A nanobody against an actinomycete RNA polymerase sigma factor

The helical site on this sigma factor posed a mixed chemical problem. Greasy side chains lay among acids and bases, so a binder had to cover hydrocarbon without stranding a charge.

The target, from Actinomycetota, had this sequence: MPPLRRLDPDRVAEHLPRLYRAARAWTRSREEAEDLVQETYARVLARPRLLRNEDELGYLLRSLRNTLISQRRAQSRRPVTTELVDEATVGTRASDDPAQAVEIHQVYAAISQLPDEFKDALVAVDIAGLSYPEAARSLGVPEGTLTSRLFRARDRVARLLSD

The starting nanobody was: QVQLVESGGGLAKPGGSLRLSCVATGTEFRLSALGWYRQAPGKDRELVAEITPDRDTKYADSVKGRFTISRDDAKNAVYLQMSDLKSEDTAVYYCNIREPRFVLGRVGRYNYWGQGTRVTVSS

Predicted structure:
């Protein structure tokens, strides 16, 4: 029986790189992602949970997703299904890195177009690095549902990025 | 390394039945679409049947109602039950595994093919 430990600031900070990548996949800008992570940390550290170490990242990811949902409901700004705007100009090229940043931006844009259940599966496994059992627990679905959603997510992103 | 082993081909009479099997190693079957393709002499390879991890199926019109694809993820196996065989079904049948992957922020789709198993339908 693995020991339970109270989540603390040092443990939360250890997960920051993975949590930030997940936030970038769920939001539309670096600033929005940073704000989401900051608010999530404030929420989880205000009432620290007792968790097994292996459950920490999954809990933080669920908390991040729930914080995002709360923020969007509070703004009364639910994205309505929109057709992609035409040539929504990507005038914001050249933000961080050279070629890697451009390709990464395109990947995140493709992920943002996925239906939520497919996006969440891909973010949990491919972005945040949870194992299949951890991701299934974090998302509250059977592992078979997780793997089928993951297949759909990966396949759809691959189609969106290919010519 | 991904290896696919096909079996079950052979000679059949019109109206007969065959069951093709394909067993794979070196890949995550439950994260792949599985398919059977065929190629008759002088023709392009064509999709016969495909099945996804969530059991959604697709069939060529020419085999609909006669062929059934199924999968057993625990055994890493995919099957094609062929019934009411016709001479037009004569071809080399290939197992296909299509595995989308996400690696280092990149997404690709990998296709793996078996060596083929010959099916001949003749009187």
């Amino acid at each position: 029986m693995p020991p339970l430990r109270r989540l603390d600031p040092d443990r939360v900070a250890e997960h920051l790189p993975r949590l930030y990548r997940a936030a970038r996949a769920w939001t539309r800008s670096r600033e929005e992602a940073e704000d989401l992570v900051q608010e999530t940390y404030a929420r989880v550290l205000a009432r620290p949970r007792l968790l097994r170490n292996e459950d920490e990242l999954g809990y933080l990811l669920r908390s991040l997703r729930n914080t995002l949902i709360s923020q969007r409901r509070a703004q009364s700004r639910r994205p309505v299904t929109t057709e992609l705007v035409d040539e929504a100009t990507v005038g914001t090229r050249a933000s961080d890195d050279p070629a890697q940043a451009v390709e990464i931006h395109q990947v995140y844009a493709a992920i943002s177009q996925l239906p939520d259940e497919f996006k969440d599966a891909l973010v949990a496994v491919d972005i945040a690095g949870l194992s299949y059992p951890e991701a299934a627990r974090s998302l509250g679905v059977p592992e078979g549902t997780l793997t089928s959603r993951l297949f759909r997510a990966r396949d759809r992103v691959a189609r969106l990025l290919s010519d | 390394q991904v290896q696919l082993v096909e079996s079950g081909g052979g000679l059949a009479k019109p109206g007969g039945s065959l069951r093709l099997s394909c067993v794979a190693t070196g890949t995550e079957f439950r994260l792949s679409a599985l398919g059977w393709y065929r190629q008759a002499p002088g023709k392009d390879r064509e999709l016969v049947a495909e099945i996804t991890p969530d059991r959604d199926t697709k069939y060529a019109d020419s085999v609909k109602g006669r062929f059934t694809i199924s999968r057993d993820d625990a055994k890493n196996a995919v099957y094609l039950q062929m019934s009411d065989l016709k001479s037009e079904d004569t071809a080399v049948y290939y197992c296909n595994i299509r595995e989308p992957r996400f690696v280092l922020g990149r997404v690709g789709r990998y296709n793996y093919w078996g060596q083929g198993t010959r099916v001949t339908v003749s009187s």

Nothing here was assayed: every structure and every ranking came from prediction. Each mutant was compared with the template, the best design up to that point. Numbering ran sequentially along each chain, without an antibody scheme. Mutated residues always belonged to the binder, and the residues they touched to the target.

1. P53V replaced a CDR2 proline that rested on the target's F151. The mutant ranked far worse and could not be placed reliably. In this template, the loop may have depended on proline's rigidity.

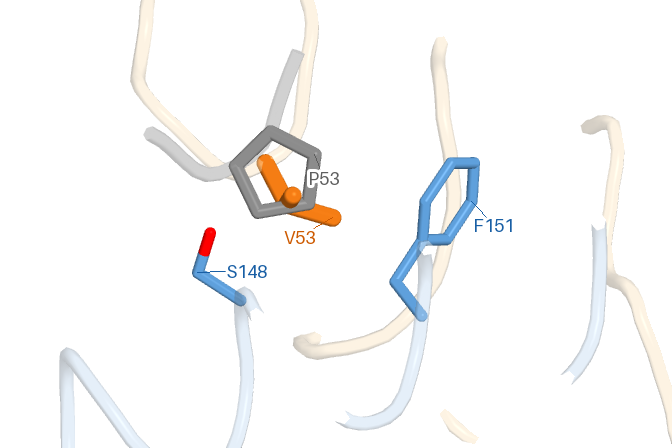
P53V beside S148 and F151, with the old side chain gray, the new one orange and target residues blue. Throughout, dashed lines are the polar contacts of just the one model drawn; a bond that most other predictions lack is treated as absent in the text.

2. L31F enlarged a CDR1 leucine nestled against Y132, T147 and L150. It ranked worse, and its binding mode was uncertain. A rigid ring was perhaps too bulky for that space.

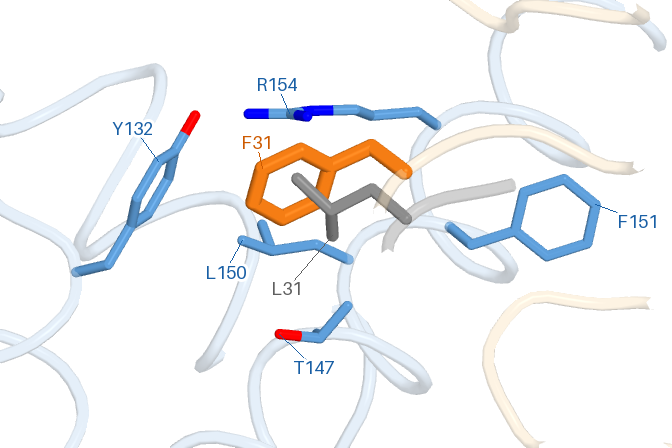
L31F with target Y132, T147 and L150.

3. G105L and V107P altered CDR3, where the glycine grazed the target's V107 and the valine lay against V157 and A158. Together they ranked better and became the template. P107 added L161 to the valine's partners, and L105 brushed the target's I104, V107 and Y108, although binder E28 and R30 let go of Y132. Wider hydrophobic coverage or a stiffer loop could have helped, with neither mutation isolated.

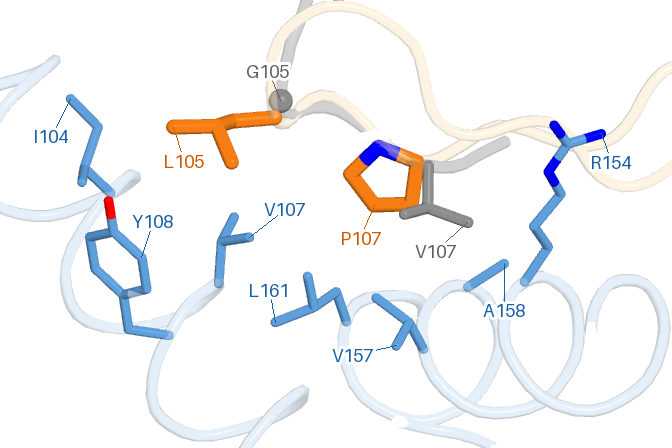
G105L and V107P with target Y108, V157, A158 and L161.

4. R101Y and G108V changed CDR3 residues that only skimmed R154 and A158, respectively. The ranking was far worse, with no dependable docking. Such light contacts explained little, though valine may have blocked a backbone turn that glycine allowed.

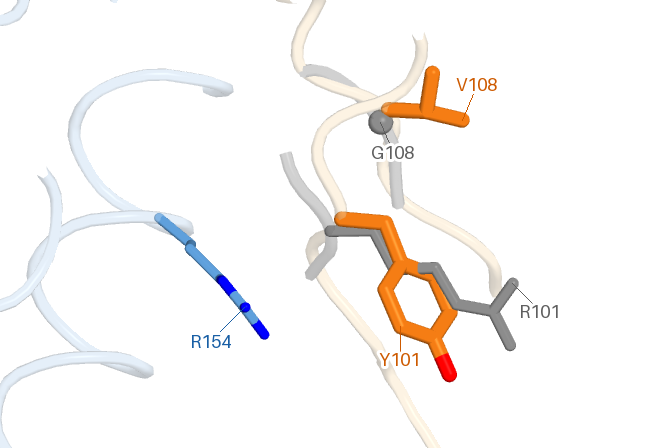
R101Y and G108V near target R154.

5. T52V, R55G and F102I came together. T52 touched F151, R55 had no lasting partner, and F102 sat among the target's V107, L122, D126, R154 and V157. This mutant ranked worse. V52 still met F151 and G55 remained free, but I102 kept only D126 and V157, making the lost ring a plausible cause.

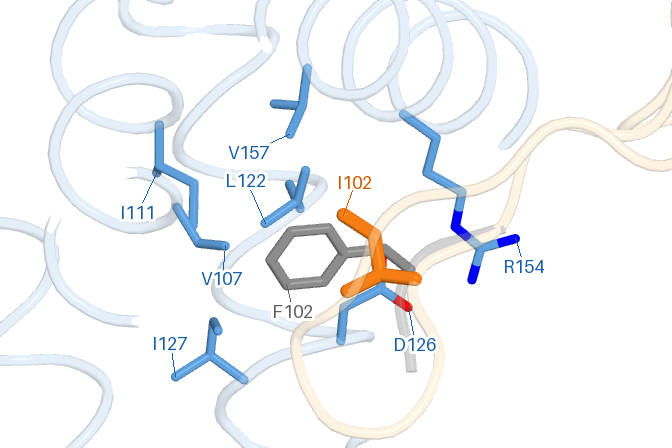
F102I with target V107, L122, D126, R154 and V157.

6. E28D, R30Y and S32Y reworked CDR1. E28 and S32 lightly touched Y132 and F151, respectively, while R30 formed a salt bridge with E143 and leaned on T147. The combination ranked far worse, leaving no trustworthy complex. Losing the charge opposite E143 or crowding the loop with rings could have been responsible.

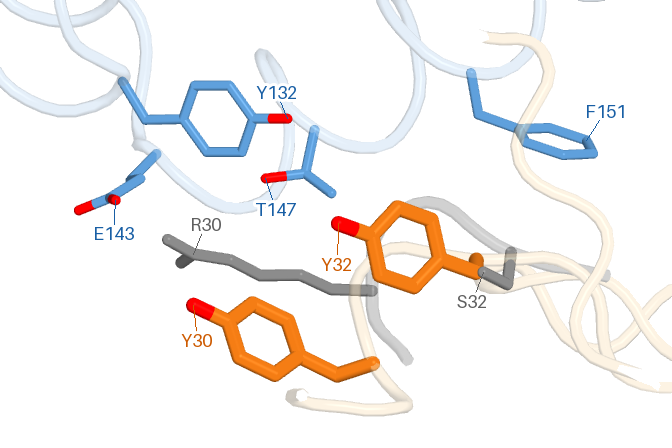
R30Y and S32Y with target Y132, E143, T147 and F151.

7. R101G removed a side chain at the fringe of R154, and P107Y replaced the proline lying on V157, A158 and L161. The pair ranked far worse, and its position was unresolved. Both mutations could have loosened CDR3, and tyrosine may have fitted poorly against the helix.

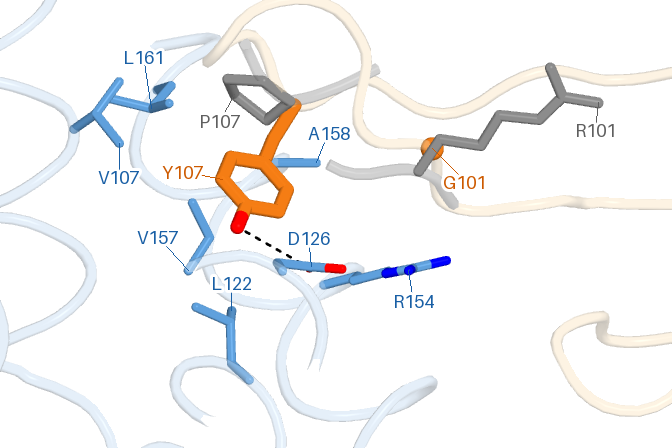
P107Y and R101G with target R154, V157, A158 and L161.

8. R30S, A33S and F102I changed the residues facing E143, F151 and the hollow around L122, respectively. The result ranked far worse, without a credible placement. Giving up a charge pair and hydrophobic bulk at once was probably too costly.

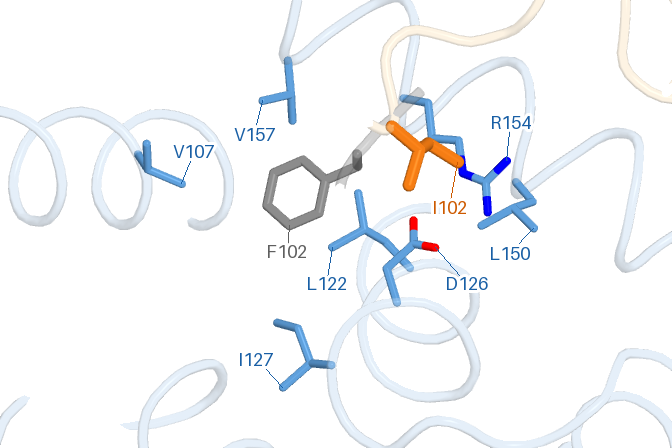
F102I, overlaid on the template's pose, with target L122, D126 and V157.

9. D54K reversed an acid paired with R152. R109K replaced an arginine that bridged to D155 and lay along A158 and the similarly charged R159. The mutant ranked far worse. It docked differently, with K54 just reaching S162 and K109 finding no stable partner. Repulsion between K54 and R152 may have disfavored the original arrangement.

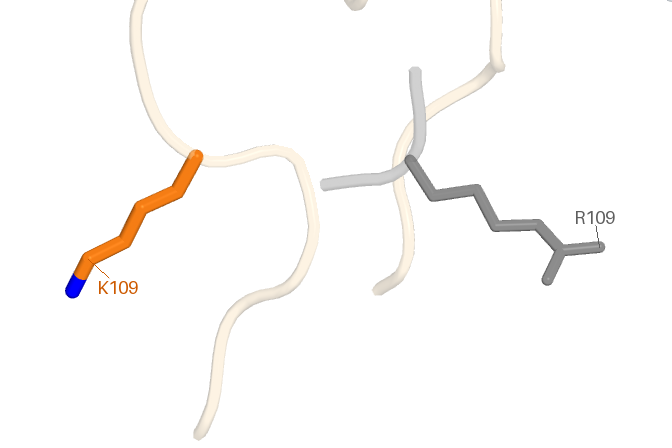
R109K, with the old binder overlaid on the mutant's pose and no target residue near enough to draw.

10. D54E lengthened the acid facing R152, while F102G stripped the ring from the hollow around L122. These ranked far worse, and no convincing binding mode emerged. Since glutamate preserved the charge, the emptied hollow was the likelier culprit.

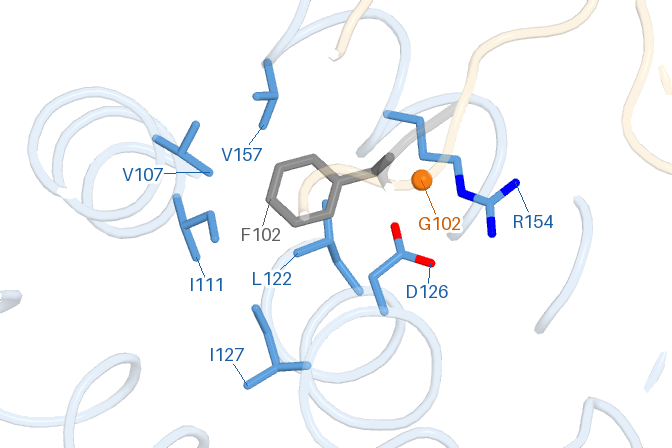
F102G with target V107, L122, D126, R154 and V157.

11. P100I replaced a CDR3 proline set against F151, R154 and D155. It ranked worse. I100 made a backbone hydrogen bond to R154 and still touched D155, but left F151. Binder R106 gained a salt bridge to target E103, while binder R98 lost its bridge to D155, R30 left T147 and F102 left the target's V107. Proline had probably held the loop in register.

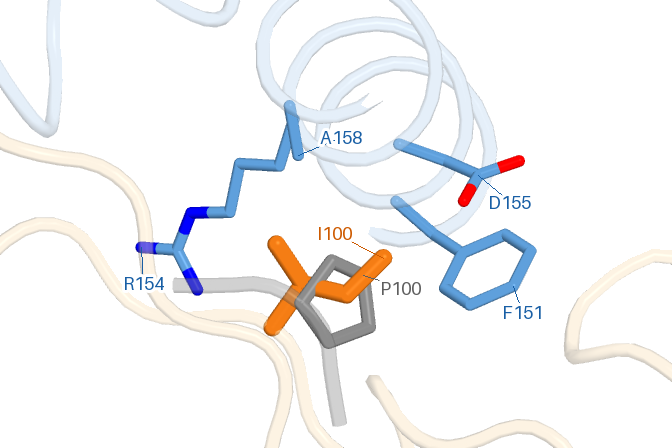
P100I with target F151, R154 and D155.

12. R109E reversed the charge of the arginine that paired with D155 and ran beside A158 and R159. This ranked better and was carried forward. E109 sat near the equally negative D155, and binder P107 slipped off V157. Relief from repulsion by R159 may have contributed, but the contacts did not explain the gain.

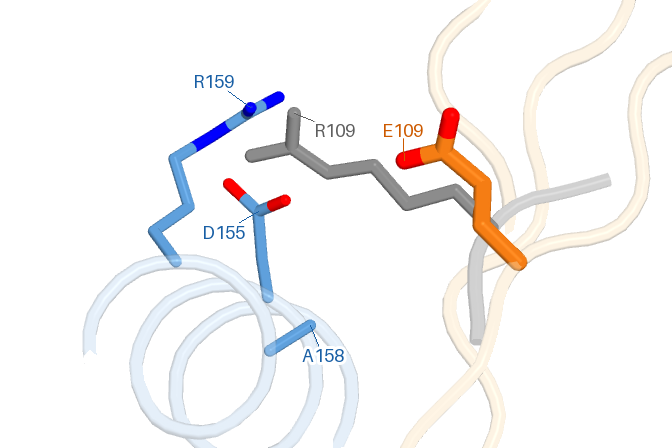
R109E with target D155, A158 and R159.

13. F102I was tested alone, replacing the ring among the target's V107, L122, D126, R154 and V157. The single mutant ranked worse. I102 lost D126 and the target's V107, which binder L105 also left, although binder P107 regained V157. Isoleucine apparently could not span the hollow as phenylalanine did.

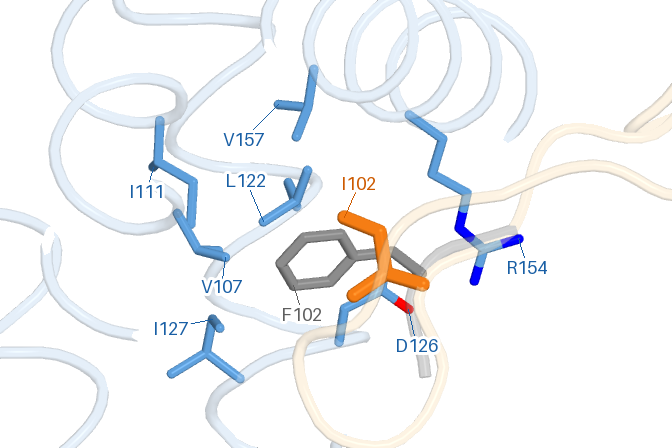
F102I among target V107, L122, D126, R154 and V157.

14. R98Y, L104N and E109R all fell in CDR3. R98 bridged to D155 but lay near the positive R159, L104 had no consistent contact, and E109 neighbored D155. The trio ranked better, giving a new template. Y98 stacked against F151 and hydrogen-bonded to D155, while N104 stayed unengaged. The restored R109 lay along A158 and R159, despite the latter's charge, and hydrogen-bonded to S162. Binder D54 and P107 also picked up S148 and V157, respectively. Tyrosine plausibly suited a spot both aromatic and acidic, but its share of the gain was untested.

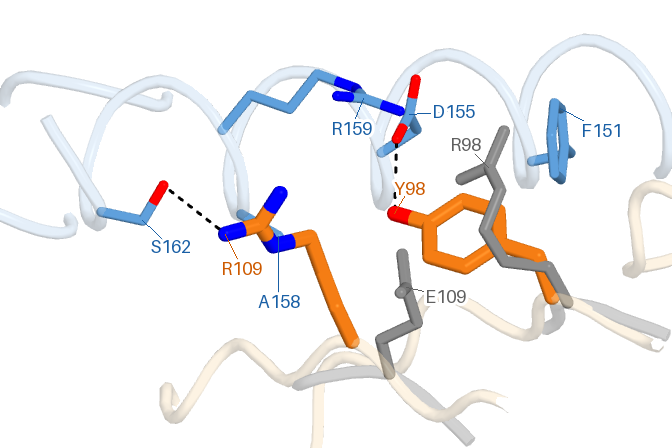
R98Y and E109R with target F151, D155, R159 and S162.

15. R30K, L31V and R101K were conservative swaps. R30 met Y132, T147 and E143, L31 met Y132, T147 and L150, and R101 grazed R154. The ranking hardly moved, so the template stayed. K30 kept the E143 bridge but left Y132, V31 added F151 and R154, and K101 still grazed R154. That target arginine gained a bridge to binder E28 and lost touch with binder F102. Gains and losses seemed to cancel.

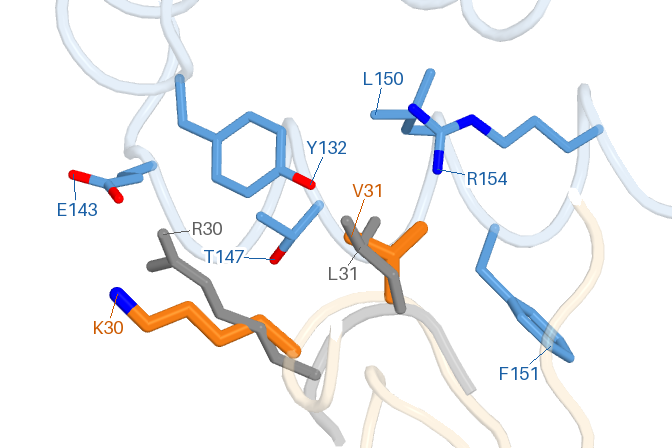
L31V and R30K with target Y132, E143, T147 and L150.

16. T52D and P53V changed a threonine at the edge of R152 and the proline against S148 and F151. They ranked about level with the template and were not kept. D52 formed a salt bridge with R152, V53 retained the proline's partners, and binder E28 paired with R154. The new bridges, or mutations accumulated since the first mutant, may have offset the cost of valine.

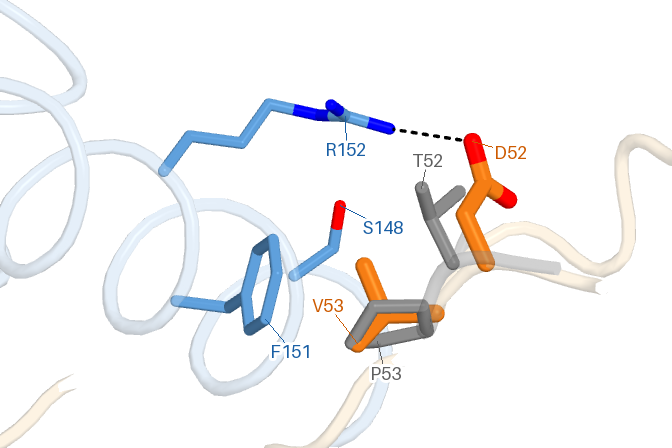
P53V and T52D with target S148, F151 and R152.

17. P107M replaced the proline on V157, A158 and L161, and R109D replaced the arginine touching A158, R159 and S162. This pair ranked worse. M107 kept its predecessor's partners and reached R154, but D109 made no lasting contact. Binder P53 also left S148, and F102 left R154. Because an acid at 109 had helped earlier, lost reach or loop rigidity seemed a likelier cause than charge alone.

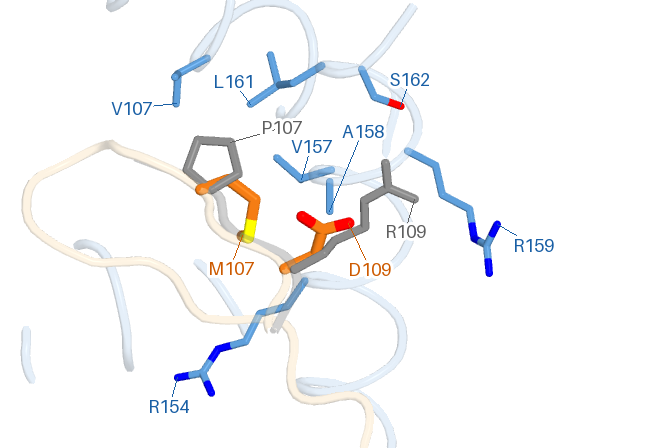
P107M and R109D with target V157, A158, R159, L161 and S162.

The best design was mutant 14, which carried R98Y, L104N, G105L and V107P. It ranked far better than the start, with a confidently predicted interface: QVQLVESGGGLAKPGGSLRLSCVATGTEFRLSALGWYRQAPGKDRELVAEITPDRDTKYADSVKGRFTISRDDAKNAVYLQMSDLKSEDTAVYYCNIYEPRFVNLRPGRYNYWGQGTRVTVSS

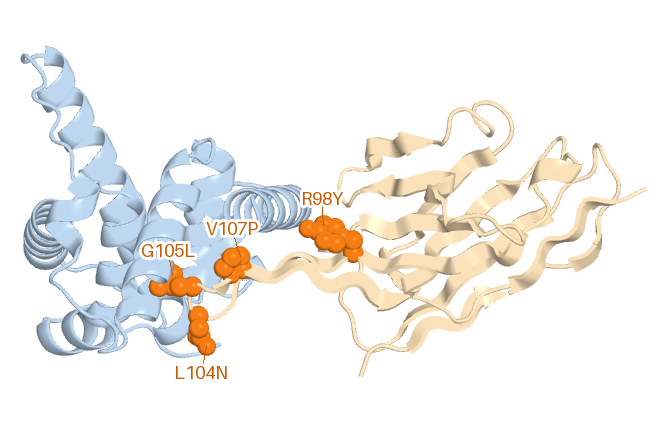
The final complex, with the target pale blue, the binder pale orange and side chains differing from the start as orange spheres.

Overall, the predictions favored a hydrophobic CDR3 flanked by matched charges. They preferred the binder's phenylalanine at 102 for the hollow around target L122 and V157, and proline at 100 against F151. The best design added leucine at 105 against target V107 and Y108, proline at 107 against L161, and tyrosine at 98 for F151 and D155, though each arrived with other mutations. It also kept a modest aliphatic residue at 31, small nonpolar residues at 33 and 53 for F151, a base at 30 for E143, and acids at 54 and 56 for R152. The preferred charge at 109 appeared to depend on its neighbors.

The predictions discouraged shrinking binder F102, replacing P100 with isoleucine and putting phenylalanine at 31. Less certainly, since these came only in combinations, they argued against removing the base at 30, reversing the charge at 54 and adding bulk at 107 or 108.